Fitting a minibinder to a mechanosensitive channel

A lone cysteine sits on a helix of this target, surrounded by small alanines and charged glutamates and arginines. The target is a mechanosensitive ion channel from Methanoculleus, possibly just one domain of it, and the binder was a helical protein of 93 residues. Every structure and binding outcome described here was computed rather than measured.

Target sequence: MVTLPNSKVSSSVIVNYALPDVKLKIKIPISAAYGSDIKRVKEILIEIGCEAAARSKYVLSDPAPSAYFLEFGASSLDFMLIIWARAFNLAWDVQDYVNTRVYERFAEEGIEIPFPQMDVHMRE

Starting binder: SNEELEKELKKANLSDEEKKFAREVFKKLMKRYAGAIERLKNAKTKDEKSDIRKKIMKQASKYLKKIQEENGKEEAVLVVFRGFARLLKKEAQ

In silico complex, binder last:
Amino acid sequence: MVTLPNSKVSSSVIVNYALPDVKLKIKIPISAAYGSDIKRVKEILIEIGCEAAARSKYVLSDPAPSAYFLEFGASSLDFMLIIWARAFNLAWDVQDYVNTRVYERFAEEGIEIPFPQMDVHMRE
Amino acid sequence: SNEELEKELKKANLSDEEKKFAREVFKKLMKRYAGAIERLKNAKTKDEKSDIRKKIMKQASKYLKKIQEENGKEEAVLVVFRGFARLLKKEAQ
């Protein structure tokens, strides 16, 4: 099954030559394999969000990044990292940075990135 | 401590000027958060340590963002941040 990105990204936003005082929420979905330490995953996500904010003039440090464990997914533990930015057109760049850092940090910490599974369950 | 920063400096491709800057800023972080680091060391539970670490990292991110805005040197600031995160993980031990 193809999972589409969070549709919160609105095509109706007039492109971000937009007002400098606008704060835009960037929602980045992240998944970890079952068995992962949920609190540690959230901690890592917060650290990565803080990294993004510290190095970029467009990613805000206030509001601070937030990380949520959303649900027990079909084949993964599903999380959301929320970062705030002044420029919406940076969402892909920020998501690329975050996903790359998640890959590196999960490898470092022994946290597995889940593979999608077929929706057909073996009867147990 | 400087040990955790030096590990990150080894990985980084920074000029000598940028390394000097990173060391100066790291010292400032250590002084600025000395009290919070002490609370982290003395916390009794894993959950308390995690909460304290997250709070310090959020505050450090704001501080380092101001440093980056005043000085540029984006890669040096990133190295400082990563070294500080390593230090906090070690101190939470």

A script chose the binder mutations, two at a time, and each mutant was compared with the parent, meaning the best design up to that point. The starting binder could not be placed on the target with confidence, so it began with no dependable contacts.

The first mutant, R53M with E74Q, scored below the parent. It removed a positive charge from the binder's third helix and a negative one from its fourth. Its position on the target was as uncertain as the parent's, so contacts could not explain the drop.

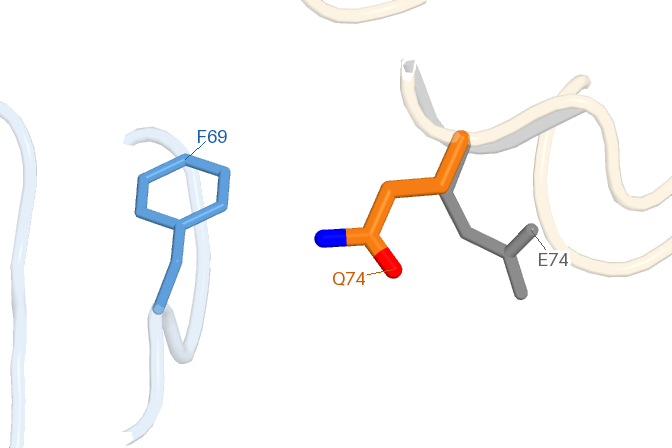
E74Q near target Phe69, with the old binder overlaid on the new pose, the old side chain in gray, the new one in orange and the target in blue. These views use one predicted model apiece and draw its polar contacts as dashes; a bond that most other predictions lack is treated as absent in the text.

K46S with D47E was predicted to be neutral. On the third helix, a lysine became a small serine and the acid beside it grew by one carbon. No reliable binding mode emerged, and the parent stayed.

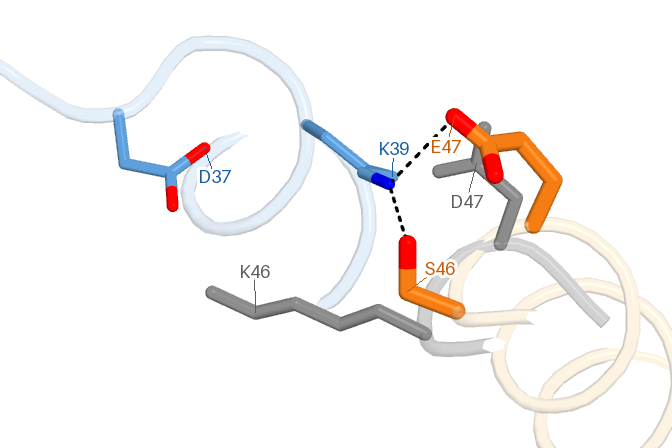
D47E and K46S with target Asp37 and Lys39.

R53N with K65T was inferior by the score. Two long, positive side chains on the third helix became short and neutral, and the binder still had no clear place on the target.

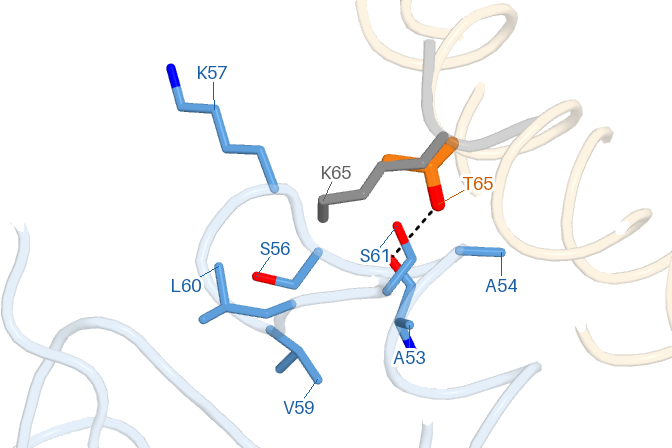
K65T with target Ala53, Ala54, Ser56, Lys57 and Val59 to Ser61.

D47A with F81S was predicted to be damaging. The third helix lost an acid and the fourth an aromatic ring. With the complex unresolved, neither loss could be tied to a target residue.

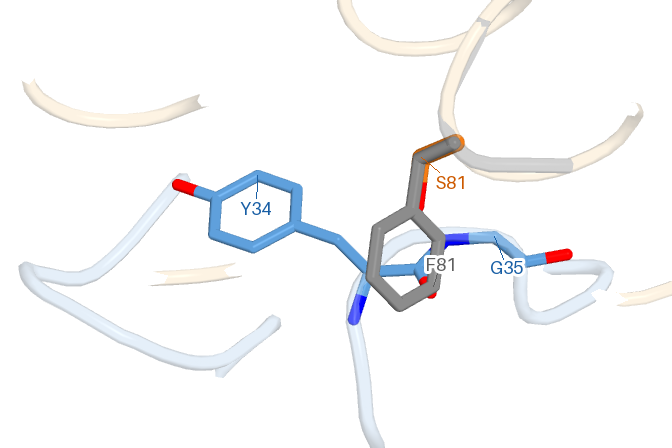
F81S near target Tyr34 and Gly35, with the old binder overlaid on the new pose.

S50A with F81W scored below the parent. This time the ring at binder position 81 was enlarged, while the third helix lost a hydroxyl. The added hydrophobic surface brought no convincing docking.

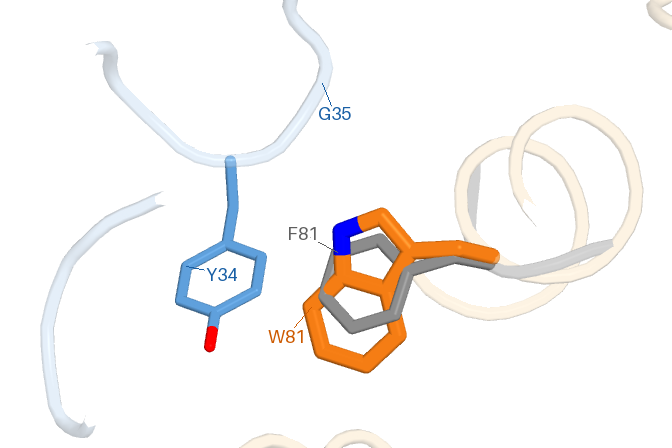
F81W near target Tyr34 and Gly35, with the old binder overlaid on the new pose.

Pairing D47E with Q68V gave an inferior score, and the placement remained doubtful. D47E had already appeared in a neutral pair, which cast some suspicion on the valine, a branched residue that helices tend to disfavor.

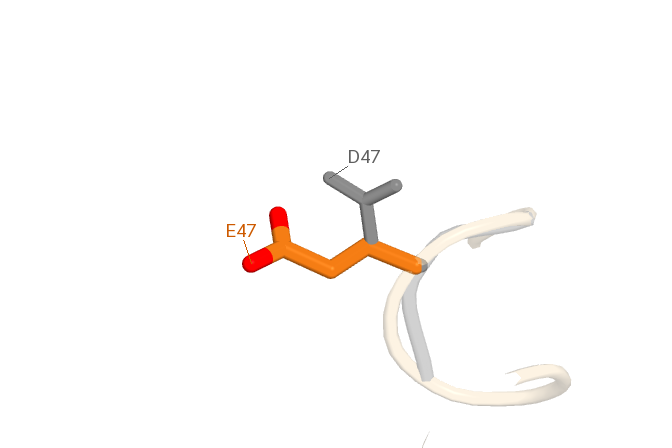
D47E, with the old binder overlaid on the new pose and no target residue close enough to draw.

K54R with K65F was predicted to be damaging. One mutation on the third helix preserved a positive charge, and the other traded one for a nonpolar ring. There was no trustworthy interface to interpret.

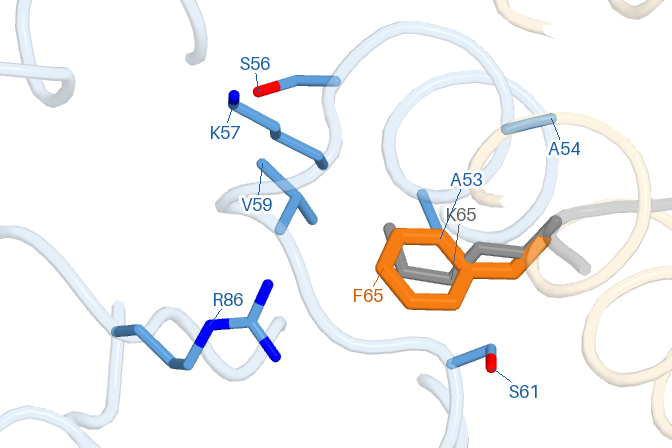
K65F with target Ala53, Ala54, Ser56, Lys57, Val59, Ser61 and Arg86.

Q68W with L78W scored below the parent. Tryptophan can bury a large surface if there is room for it, but placing one on each of the third and fourth helices did not settle the binder on the target.

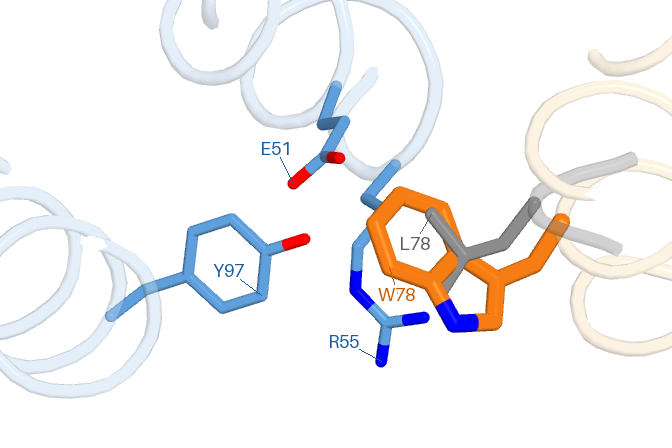
L78W with target Glu51, Arg55 and Tyr97.

R53Q with F81Q was inferior by the score. Neutral amides replaced a charge and an aromatic ring, and the model again left open how the two proteins would meet.

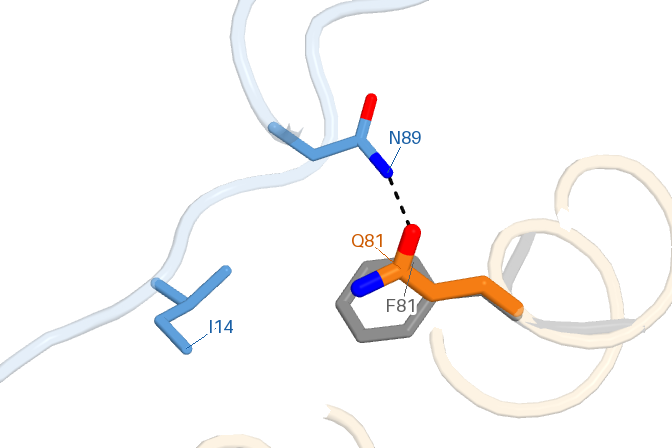
F81Q near target Ile14 and Asn89, with the old binder overlaid on the new pose.

R53D with Q68R was predicted to be damaging, and gave no firm placement. All four replacements of binder Arg53 had now fared poorly, though each came with a second mutation that could have been responsible.

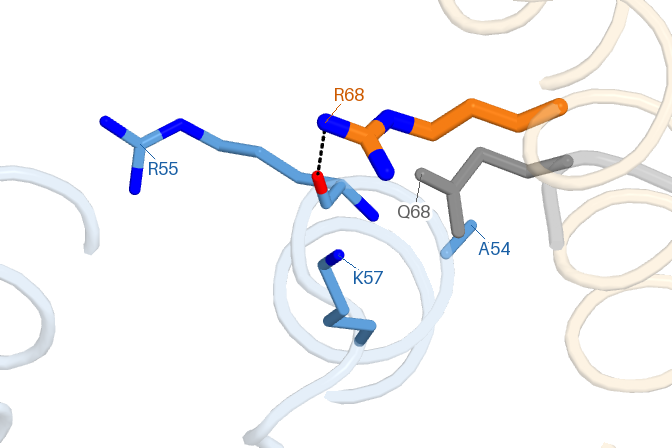
Q68R with target Ala54, Arg55 and Lys57.

The mutant carrying F81K and R82D scored below the parent. It put opposite charges side by side on the fourth helix, where a ring and an arginine had been. Any partners for them on the target remained unclear.

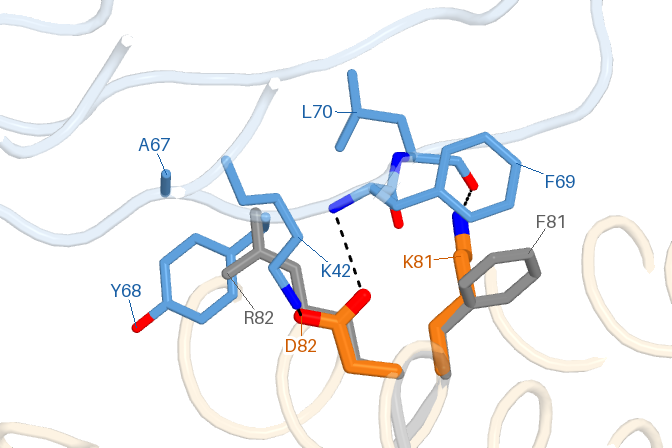
R82D and F81K near target Lys42 and Ala67 to Leu70, with the old binder overlaid on the new pose.

S61H with K89Y was inferior by the score. A small serine on the third helix and a lysine on the fourth both became polar rings, without yielding contacts firm enough to explain the result.

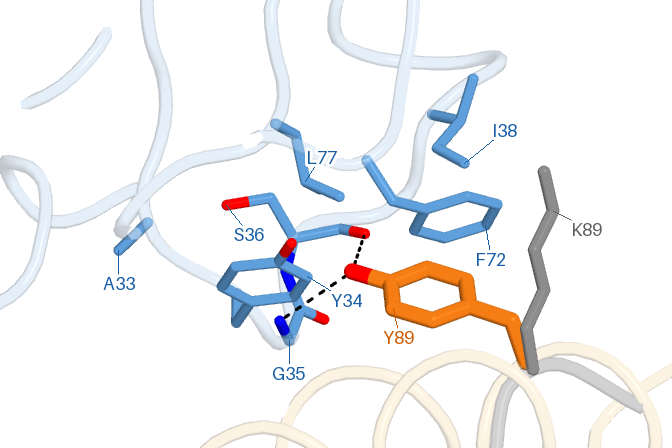
K89Y near target Ala33 to Ser36, Ile38, Phe72 and Leu77, with the old binder overlaid on the new pose.

L64E with K65D was predicted to be damaging. Adjacent acids replaced a leucine and a lysine on the third helix, making it more negative. The complex was still undefined, and the starting binder remained the parent.

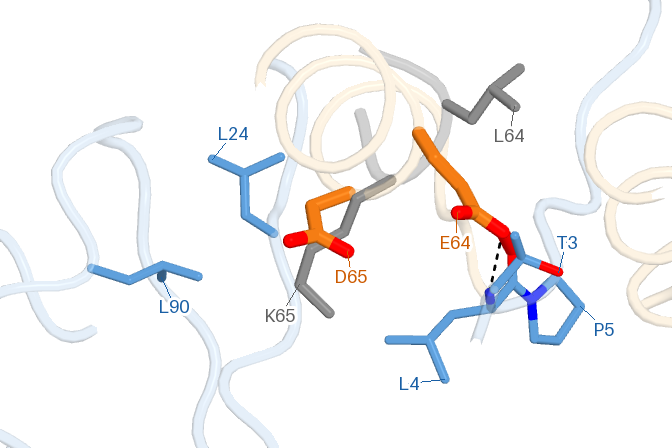
K65D and L64E near target Thr3 to Pro5, Leu24 and Leu90, with the old binder overlaid on the new pose.

Q68T with K89R scored far above the parent and replaced it. Where there had been no dependable contacts, the binder now lay along the target helix carrying Cys50. Binder Thr68 formed a hydrogen bond to the backbone of target Ala54. Binder Arg89 made a salt bridge with target Glu47, although it also came close to the like charges of target Arg40 and Arg105.

These two contacts may have anchored opposite ends of the interface. Threonine holds a hydroxyl close to the helix, which the valine, tryptophan and arginine tried there could not do, and arginine offers an acid more hydrogen bond donors than lysine does. Neither mutation was tested alone, so the credit belonged to the pair.

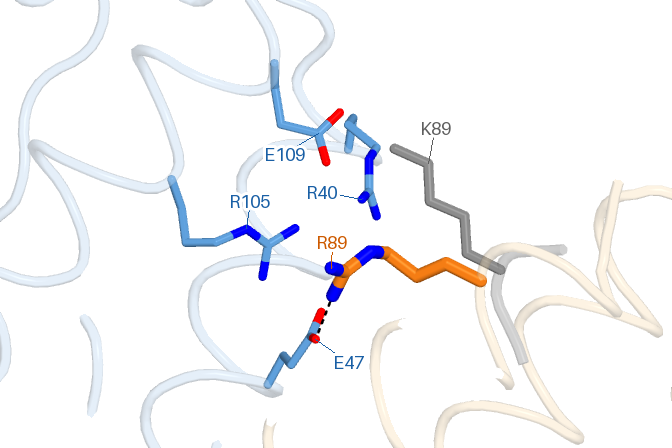
K89R with target Arg40, Glu47, Arg105 and Glu109.

K58R with E75D was predicted to be advantageous and became the next parent. Binder Lys58 had rested against target Cys50 and Ala64. The arginine kept both contacts and added a hydrogen bond to the backbone of target Pro65. On the fourth helix, binder Glu75 had formed a salt bridge with target Arg55, while the shorter aspartate found no lasting partner. Binder Ala85 also lost touch with target Glu47. The new hydrogen bond may have helped, but the contacts showed losses as well as a gain. The Arg55 salt bridge, at least, appeared dispensable.

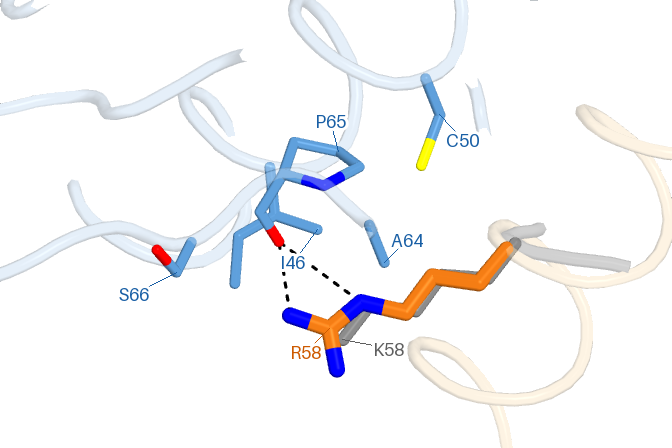
K58R with target Ile46, Cys50, Ala64, Pro65 and Ser66.

F81W with R82A scored far below the parent. Binder Phe81 had covered target Cys50, Glu51 and Ala54. The larger tryptophan touched Glu47, Cys50 and Glu51 but no longer Ala54. Binder Arg82 had lain against target Glu51 and Arg101, forming a salt bridge with the first despite sharing the charge of the second, and alanine kept none of this. Binder Leu78 also came away from target Arg55. A displaced ring, a missing salt bridge or both could have accounted for the fall, and the mutant was discarded.

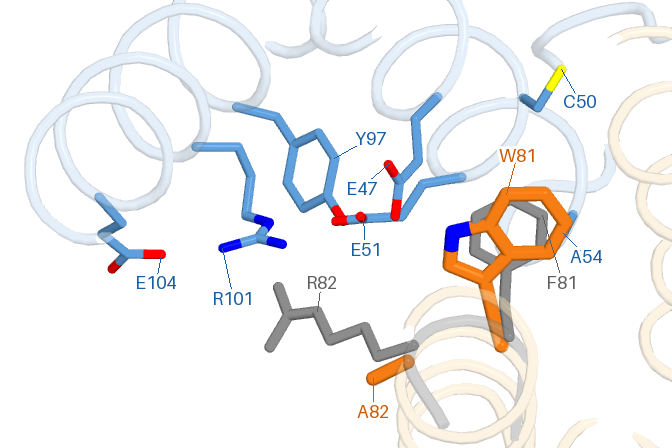
F81W and R82A with target Glu47, Cys50, Glu51, Ala54, Tyr97, Arg101 and Glu104.

R58V with K65H was superior by the score and took over as parent. Binder Val58 kept only the contact with target Ala64, giving up Cys50 and the hydrogen bond to Pro65, so that bond was evidently not essential. Binder Lys65 had hydrogen bonded to the backbone of target Ser56, Lys57 and Val59, in the loop after the cysteine's helix. Histidine bonded to the backbone of Ala53, Ser56 and Val59, and also leaned on target Lys57 and Ser61. Elsewhere, binder Thr68 gained contact with target Ser56, and binder Lys54 lost contact with target Ile46.

A compact ring that can both hydrogen bond and pack plausibly suited this loop, and would avoid setting a full positive charge beside target Lys57. The valine's share in the gain could not be separated out.

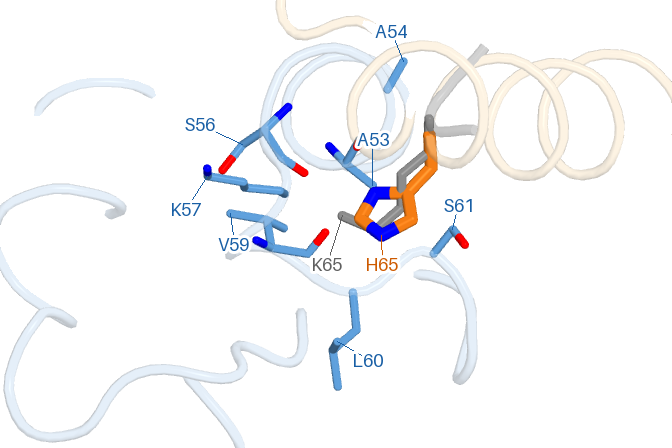
K65H with target Ala53, Ala54, Ser56, Lys57 and Val59 to Ser61.

F81N with R82V was predicted to be damaging. Binder Asn81 still touched target Glu51 and Ala54 but lost the phenylalanine's contact with Cys50. Binder Val82 touched Glu51 without the arginine's salt bridge or its contact with Arg101. Binder Met57 also left target Glu47, and binder Ser61 lost its hydrogen bond to the backbone of Cys50. New contacts appeared, binder Leu78 against target Tyr97 and a salt bridge from binder Arg86 to target Glu108, but apparently did not compensate. As with F81W and R82A, the result suggested that the original ring, the arginine or both were worth keeping.

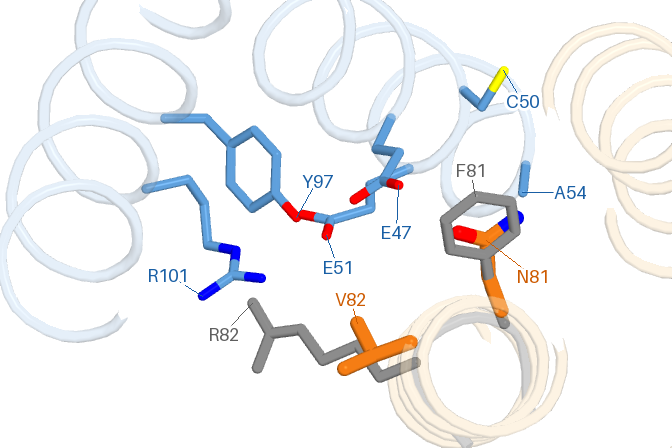
F81N and R82V with target Glu47, Cys50, Glu51, Ala54, Tyr97 and Arg101.

The best design overall was therefore the mutant made with R58V and K65H. Relative to the start it carried K58V, K65H, Q68T, E75D and K89R. It scored far above the starting binder, and its predicted interface was confident.

Final binder: SNEELEKELKKANLSDEEKKFAREVFKKLMKRYAGAIERLKNAKTKDEKSDIRKKIMVQASKYLHKITEENGKEDAVLVVFRGFARLLRKEAQ

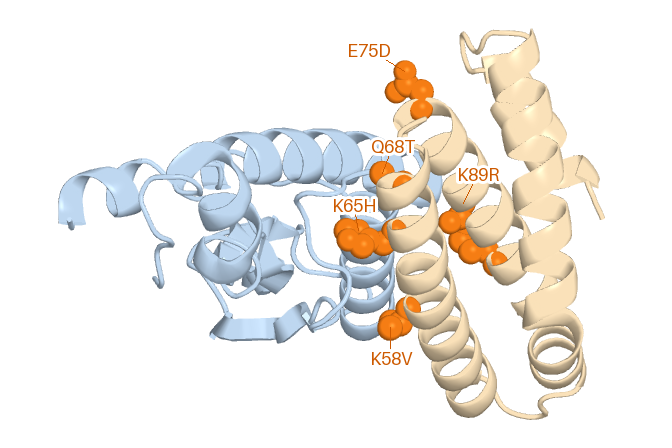
The whole final complex, with the target in pale blue, the binder in pale orange and the side chains that differ from the start as orange spheres.

For this target, the predictions favored two binder helices laid over Cys50 and Ala54, with nonpolar side chains at the center. Binder Met57 and Phe81 covered the cysteine, while Leu64, Val77 and Phe81 surrounded the alanine, and Leu78 rested on target Glu51 and Arg55. Where the target exposed its backbone, they favored compact hydrogen bonding residues on the binder: Ser61 at Cys50, Thr68 at Ala54, and His65 at Ala53 and the following loop.

Around that center, the favored design met charges with opposite charges. Binder Arg53 paired with target Glu43 and Glu47, binder Arg82 with target Glu51, binder Arg89 with target Glu47, and binder Asp47 with target Lys39. Nearby target arginines seemed tolerable when each binder arginine had an acid to pair with. Binder positions 58 and 75 appeared more forgiving, since both gave up polar contacts in mutants that improved. The predictions argued most clearly against replacing binder Phe81 and Arg82 together, whether the ring grew or shrank, and gave no support to removing Arg53. Because every mutation came with a partner, these preferences were firmer for the combinations than for any single residue.